# Replacements in a minibinder against UPF0102 protein OP8BY_2147

The target was the bacterial UPF0102 protein OP8BY_2147.

Target sequence: MEKDKVGSLPFGRWGEDIAAEYLEKKGFRILDRHFQFHHTEIDLVAHDGQYLVFIEVKTRSSGDFGCPEEAITERKKAHLRRAAEGYLYLNQLNNIDCRFDVISILFSDGQPPAIEHLVNAFE

Starting binder sequence: GKRQVELRRELRVKLEALAREFEKLGYDARFMAFEESMPKGRFYAFIYDEDDRLVEILGSDDEDEFVRKIREYIRELRRR

This is the structural model for those sequences.
């Protein structure tokens, strides 16, 4: 039994649902979720105007007091770039402006989740 | 988009062996399968060189043809 979620969903997917709702309210159009490229997964793919945006969703809880927010490693960035390149090829998308965004979600007891959206977090 | 699916065990074993052959030649190969046919088929190989550049994409709708295409490409690389 998964102890870290309501309704039997994985904790990370709960965060991705929150991120998708947040982005839609900001006018993004969600195109794909959990796009897998080999062993790498892009959490969300969306349009923001003319941009095709690849989104990494990070979650943490207030119980992580004293832990620094985990940065995306250069190795993970390289894997995400390969996955984005694969996405463009597999969907026959050419001459489209792309970027990588990060959405960080902090879960706190008795409060709504806190959302931080880092636009163009890396290249 | 198209849903990625797990490779059948028999195919995965063959592809893992082929991935090691790519590695010996200085390449990195990544293999995928899709539920429905994409432009080059249901089975895909993405081949990267030692500079992490994508140099070839191979695909087929047929598992045996897919493996044959990969083997032929490896033979081509060995001749370079």
């Amino acid at each position: 039994m998964e102890k870290d979620k309501v309704g039997s969903l994985p904790f990370g997917r709960w965060g991705e649902d929150i991120a998708a709702e947040y982005l839609e309210k900001k006018g993004f159009r969600i195109l794909d979720r959990h796009f897998q490229f080999h062993h790498t997964e892009i959490d969300l793919v969306a349009h923001d105007g003319q941009y095709l945006v690849f989104i990494e969703v990070k979650t943490r809880s207030s119980g992580d007091f004293g832990c620094p927010e985990e940065a995306i490693t250069e190795r993970k960035k390289a894997h995400l770039r390969r996955a984005a390149e694969g996405y463009l090829y597999l969907n026959q998308l050419n001459n489209i402006d792309c970027r990588f965004d990060v959405i960080s979600i902090l879960f706190s007891d008795g409060q709504p989740p806190a959302i931080e959206h880092l636009v163009n977090a890396f290249e | 988009g198209k849903r990625q699916v797990e490779l059948r065990r028999e195919l995965r074993v063959k592809l893992e062996a082929l991935a090691r052959e790519f590695e010996k030649l200085g390449y990195d190969a990544r293999f995928m399968a899709f539920e429905e046919s994409m432009p080059k088929g249901r089975f895909y190989a993405f081949i990267y060189d030692e500079d992490d550049r994508l140099v070839e994409i191979l695909g087929s709708d047929d598992e045996d043809e897919f493996v044959r295409k990969i083997r032929e490409y490896i033979r081509e690389l060995r001749r370079r």

All structures and effects on binding were predicted by a computational model, and none was measured.

## Trial 1: valine in place of Phe46, glutamate in place of Asp52

These two binder replacements ranked far worse than the starting design, the initial reference. Phe46, on the binder's second strand, had rested against target Phe37, Tyr89 and Leu90, while binder Asp52 formed a salt bridge from a loop to target Arg82. The variant could not be placed reliably. Loss of the aromatic ring was a plausible cause, although the longer acid may have contributed.

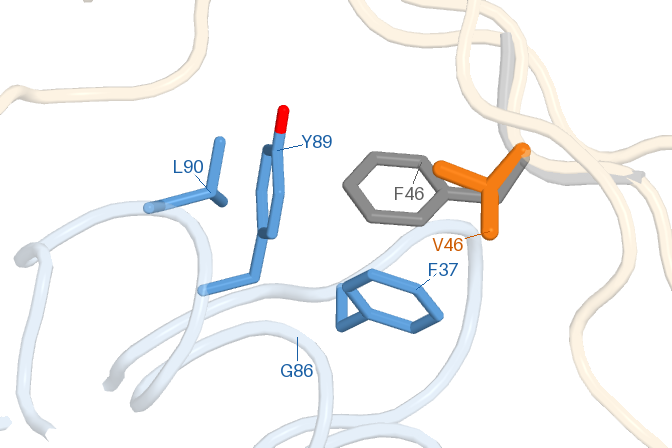
Valine (orange) in place of Phe46 (gray), overlaid on the reference pose, with target Phe37, Gly86, Tyr89 and Leu90 in blue. Here and below, any dashes link polar atoms that lie close in one sampled model; only those that persist from model to model count as bonds in the text.

## Trial 2: serine in place of Gly1, valine in place of Met32 and Pro39

This combination was predicted to impair binding severely. In the reference, Met32 on the first strand lay against target Phe37, Pro39 in a loop met target Gln92, and Gly1 only grazed target Asn91. No dependable complex emerged, and the three effects could not be separated.

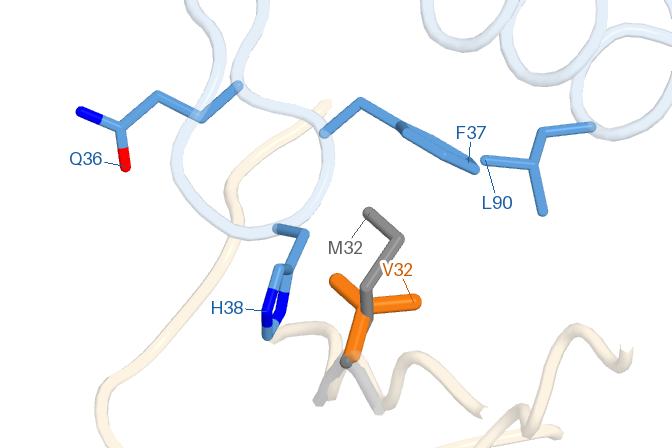
Valine in place of Met32, overlaid on the reference pose near target Phe37 and His38.

## Trial 3: arginine in place of Met32

Arginine here was far inferior by the score. Methionine had offered target Phe37 a flexible, nonpolar partner. The variant's position was uncertain, but a charged group was probably costly to bury beside that ring.

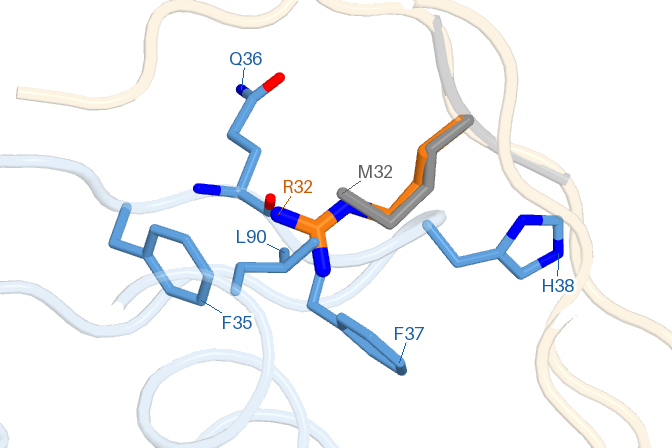
Arginine in place of Met32, superimposed on the reference pose near target Phe37, His38 and Leu90.

## Trial 4: valine in place of Ile57

The valine variant ranked far better and became the reference. Both side chains contacted target Tyr89 from the binder's third strand. Elsewhere, binder Phe31 gained packing and a backbone hydrogen bond with target His38, and binder Tyr48 bonded to the backbone of target Arg82. Binder Met38 and Pro39 lost their contacts with target Leu90 and Gln92. The smaller side chain may have let the binder settle differently.

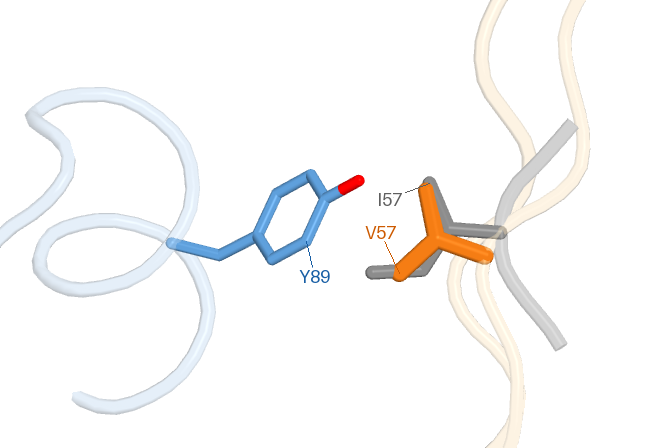
Valine in place of Ile57, beside target Tyr89.

## Trial 5: tyrosine in place of Phe46

Adding this hydroxyl group was predicted to be highly damaging. The phenylalanine had sat among target Phe37, Gly86, Tyr89 and Leu90, and tyrosine gave no credible bound arrangement. This largely nonpolar site probably lacked either room or a hydrogen-bond partner for the hydroxyl.

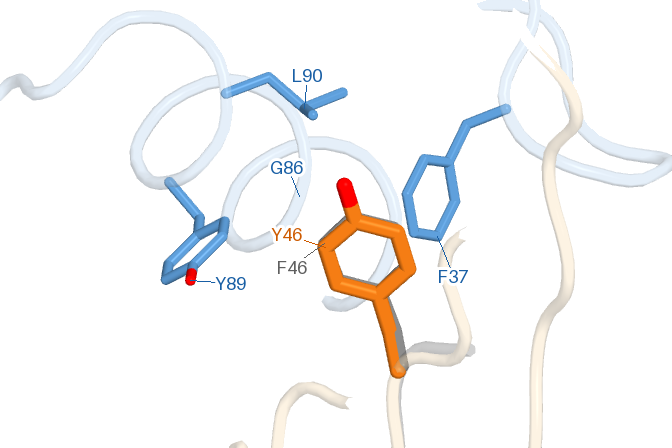
Tyrosine in place of Phe46, overlaid on the reference pose with target Phe37, Gly86, Tyr89 and Leu90.

## Trial 6: threonine in place of Phe46, lysine in place of Tyr48

The pair was expected to reduce affinity sharply. Along with the Phe46 ring, it removed a neighboring strand residue that had contacted target Phe37 and Arg82 and hydrogen-bonded to the latter's backbone. The model could not settle on a complex. Lost aromatic packing seemed a likely reason, perhaps compounded by a positive charge near target Arg82.

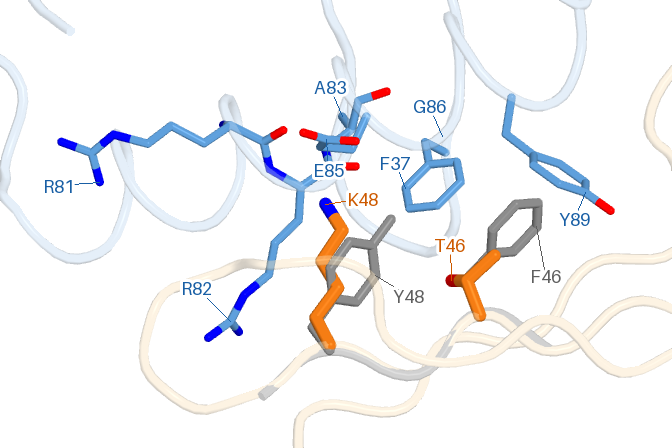
Threonine in place of Phe46 and lysine in place of Tyr48, overlaid on the reference pose near target Phe37, Arg82, Glu85 and Tyr89.

## Trial 7: tyrosine in place of Phe46, alanine in place of Asp49, aspartate in place of Leu54

Together these ranked far worse, again without a reliable placement. Of the two binder loop residues, Leu54 had leaned on target Tyr89, whereas Asp49 had no consistent target contact. Tyrosine at position 46 had produced a large drop alone, so little could be inferred about the other replacements.

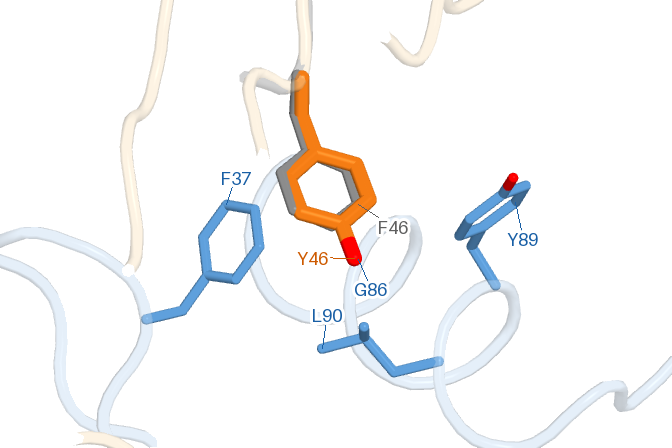
Tyrosine in place of Phe46, superimposed on the reference pose among target Phe37, Gly86, Tyr89 and Leu90.

## Trial 8: isoleucine in place of Lys2

This replacement was predicted to impair binding. Lys2, in the binder's N-terminal loop, had donated a hydrogen bond to the backbone of target Leu90. The isoleucine side chain could not do so and only brushed target Leu90 and Asn91, apparently too little to compensate.

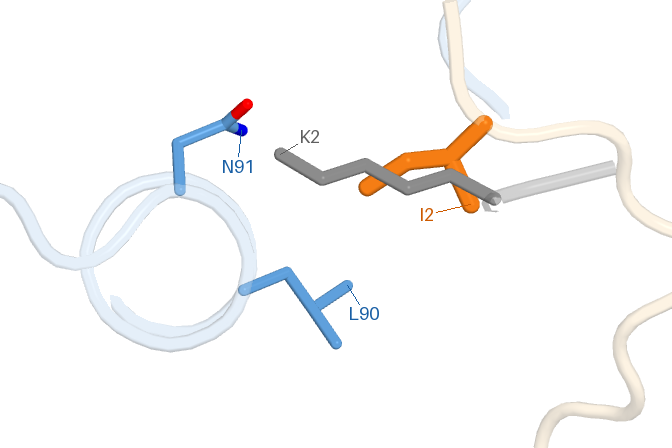
Isoleucine in place of Lys2, with target Leu90 and Asn91.

## Trial 9: asparagine in place of Phe46

By the score, asparagine was greatly inferior. Its contacts could not be assigned with confidence, but a small polar amide was presumably a poor substitute for a ring spanning target Phe37, Gly86, Tyr89 and Leu90.

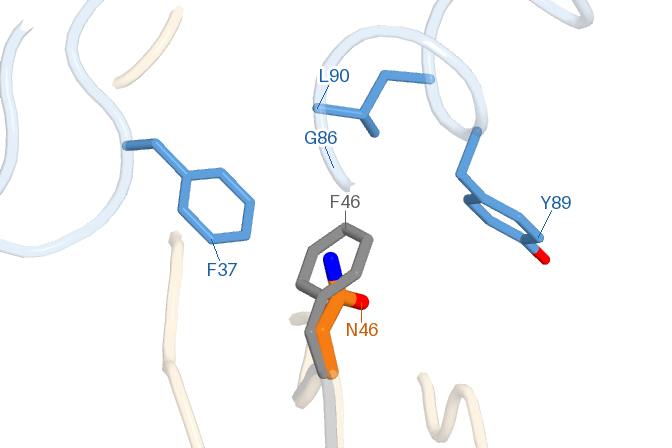
Asparagine in place of Phe46, overlaid on the reference pose with target Phe37, Gly86, Tyr89 and Leu90.

## Trial 10: glutamate in place of Arg30

The charge reversal was predicted to be tolerated, ranking about level with the reference, and was not retained. Arg30, on the first strand, had contacted target Phe37 and His38 while lying near the like-charged target Arg82. Glutamate kept the His38 contact and formed a salt bridge with that arginine. Losses elsewhere, including the hydrogen bond from binder Gln4 to the backbone of target Gln36, may have offset the gain.

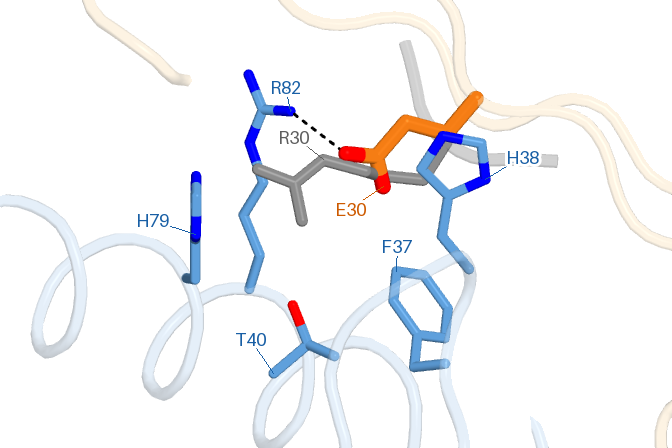
Glutamate in place of Arg30, with target Phe37, His38 and Arg82.

## Trial 11: tyrosine in place of Lys40

Tyrosine at this loop position was expected to reduce affinity greatly. The lysine had made only glancing contact with target Tyr89, yet the variant had no trustworthy binding mode. The contacts did not explain so large an effect.

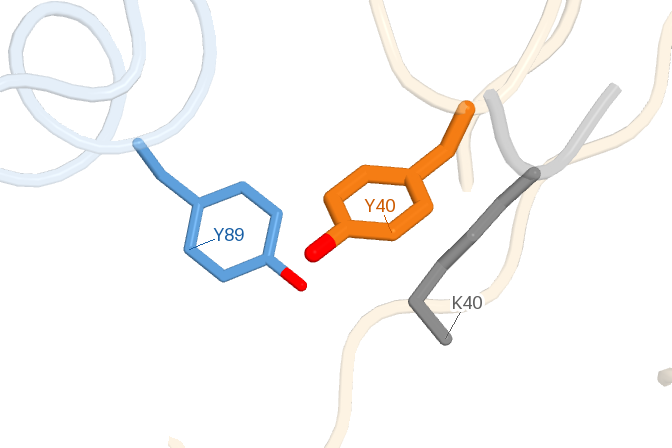
Tyrosine in place of Lys40, near target Tyr89.

## Trial 12: isoleucine in place of Lys2, tyrosine in place of Phe34

This pair was predicted to be advantageous, and both replacements entered the reference. Position 2 exchanged its hydrogen bond for packing against target Phe35 and Leu90. Tyr34, on the first strand, preserved the phenylalanine's contact with target Leu90, while binder Gln4 shifted its hydrogen bond from the backbone of target Gln36 to that of His38. Because the isoleucine alone had ranked worse, the tyrosine appeared to make the difference, either independently or by helping the N-terminal loop pack.

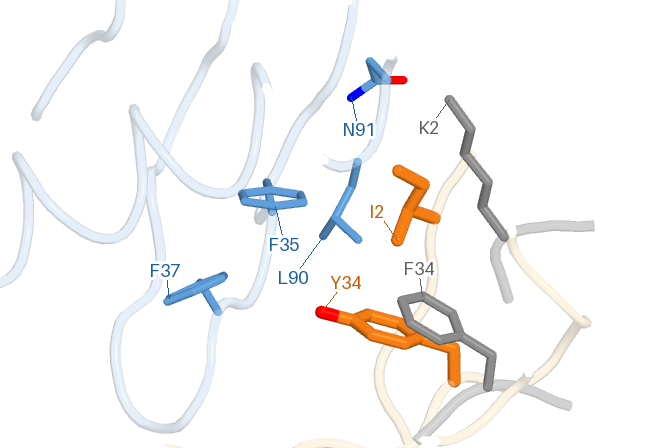
Isoleucine in place of Lys2 and tyrosine in place of Phe34, with target Phe35, Phe37, Leu90 and Asn91.

## Trial 13: valine in place of Leu54

Shortening this loop side chain gave a variant that ranked worse. Leucine had contacted target Glu85 in the current reference, and valine touched target Tyr89 as well. Binder Phe46 gained contact with target Gly86, but both it and binder Ile2 lost target Leu90, suggesting a shift that cost more than it gained.

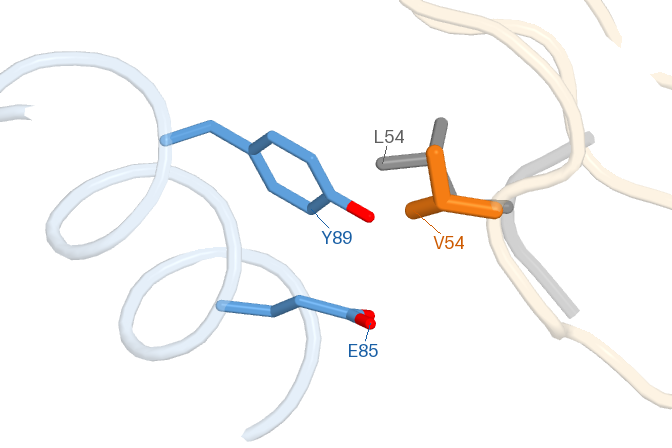
Valine in place of Leu54, beside target Glu85 and Tyr89.

## Trial 14: leucine in place of Arg30, valine in place of Pro39, tryptophan in place of Tyr48

The three replacements were predicted to improve binding and were carried forward. Leu30 gave up a hydrogen bond to target His38 but still packed against it, and placed no positive charge near target Arg82. Val39 reached target Tyr89 and Leu90 in addition to Gln92. Trp48 stayed against target Arg82, adding packing with target Phe37 and a hydrogen bond to target Glu85.

New hydrogen bonds also joined binder Gln4 and Tyr34 to target Gln36, and binder Lys40 to target Tyr89, although binder Ile2 lost its packing. Broader nonpolar contact and reduced repulsion may both have helped, but no single replacement could be credited.

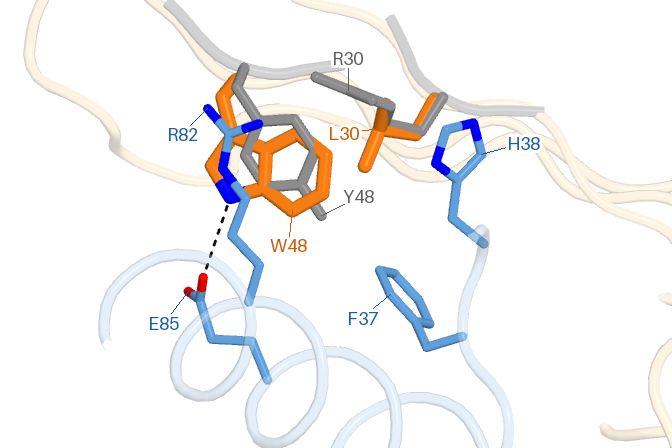
Tryptophan in place of Tyr48 and leucine in place of Arg30, with target Phe37, His38, Arg82 and Glu85.

## Trial 15: tyrosine in place of Trp48, isoleucine in place of Val57

Restoring these starting residues was roughly neutral by the score, and the reference was kept. Tyr48 still contacted target Arg82 but lacked tryptophan's interactions with target Phe37 and Glu85. Ile57, like valine, met target Tyr89. Unless the two effects cancelled, tryptophan was dispensable and valine's earlier advantage depended on the surrounding sequence.

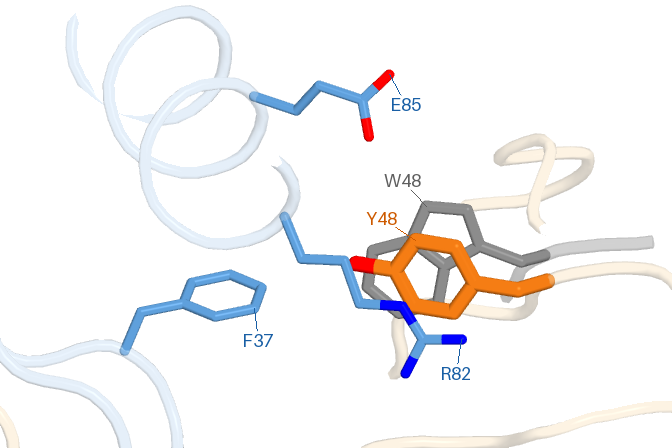
Tyrosine in place of Trp48, with target Phe37, Arg82 and Glu85.

## Trial 16: tyrosine in place of Phe46

In this background too, tyrosine was predicted to be severely damaging. Phenylalanine had remained against target Phe37, Gly86, Tyr89 and Leu90, and the variant yielded no convincing complex. The gains elsewhere apparently could not compensate for a hydroxyl at this site.

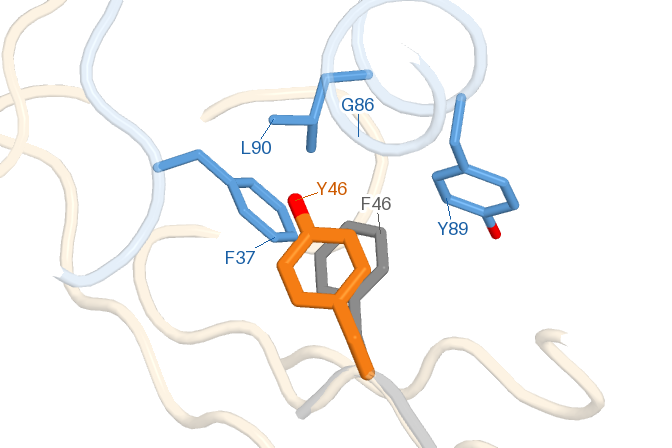
Tyrosine in place of Phe46, laid onto the reference pose beside target Phe37, Gly86, Tyr89 and Leu90.

## The resulting design and the target's preferences

The best design came from trial 14 and ranked far better than the start. It carried Ile2, Leu30, Tyr34, Val39, Trp48 and Val57, and its interface was predicted with confidence.

Final binder sequence: GIRQVELRRELRVKLEALAREFEKLGYDALFMAYEESMVKGRFYAFIWDEDDRLVEVLGSDDEDEFVRKIREYIRELRRR

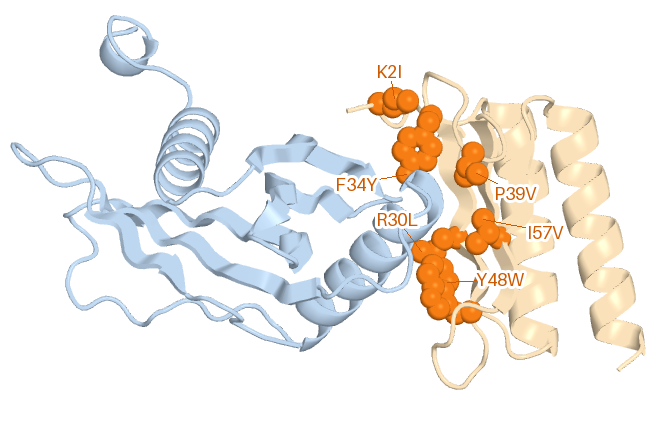
The whole final complex, with the target pale blue, the binder pale orange and side chains differing from the start as orange spheres.

The predictions favored a nonpolar sheet face covering target Phe37 and the helical residues Gly86, Tyr89 and Leu90. Phenylalanine at binder position 46 was the clearest preference. Around it, the favored binder had methionine at 32 against target Phe37, tyrosine at 34 combining packing with a hydrogen bond, and compact aliphatic residues at 39 and 57 against target Tyr89. Target Arg82 was met by an aromatic residue at binder position 48 and by salt bridges from binder Asp28 and Asp52, although neither acid was tested alone. Binder Gln4 supplied hydrogen bonds to target Gln36 and His38, and binder position 30 accepted leucine or glutamate.

The predictions disfavored smaller or more polar residues at binder position 46, including tyrosine, as well as arginine at 32, tyrosine at 40 and valine at 54. Isoleucine at position 2 was disfavored alone and was retained only alongside tyrosine at 34.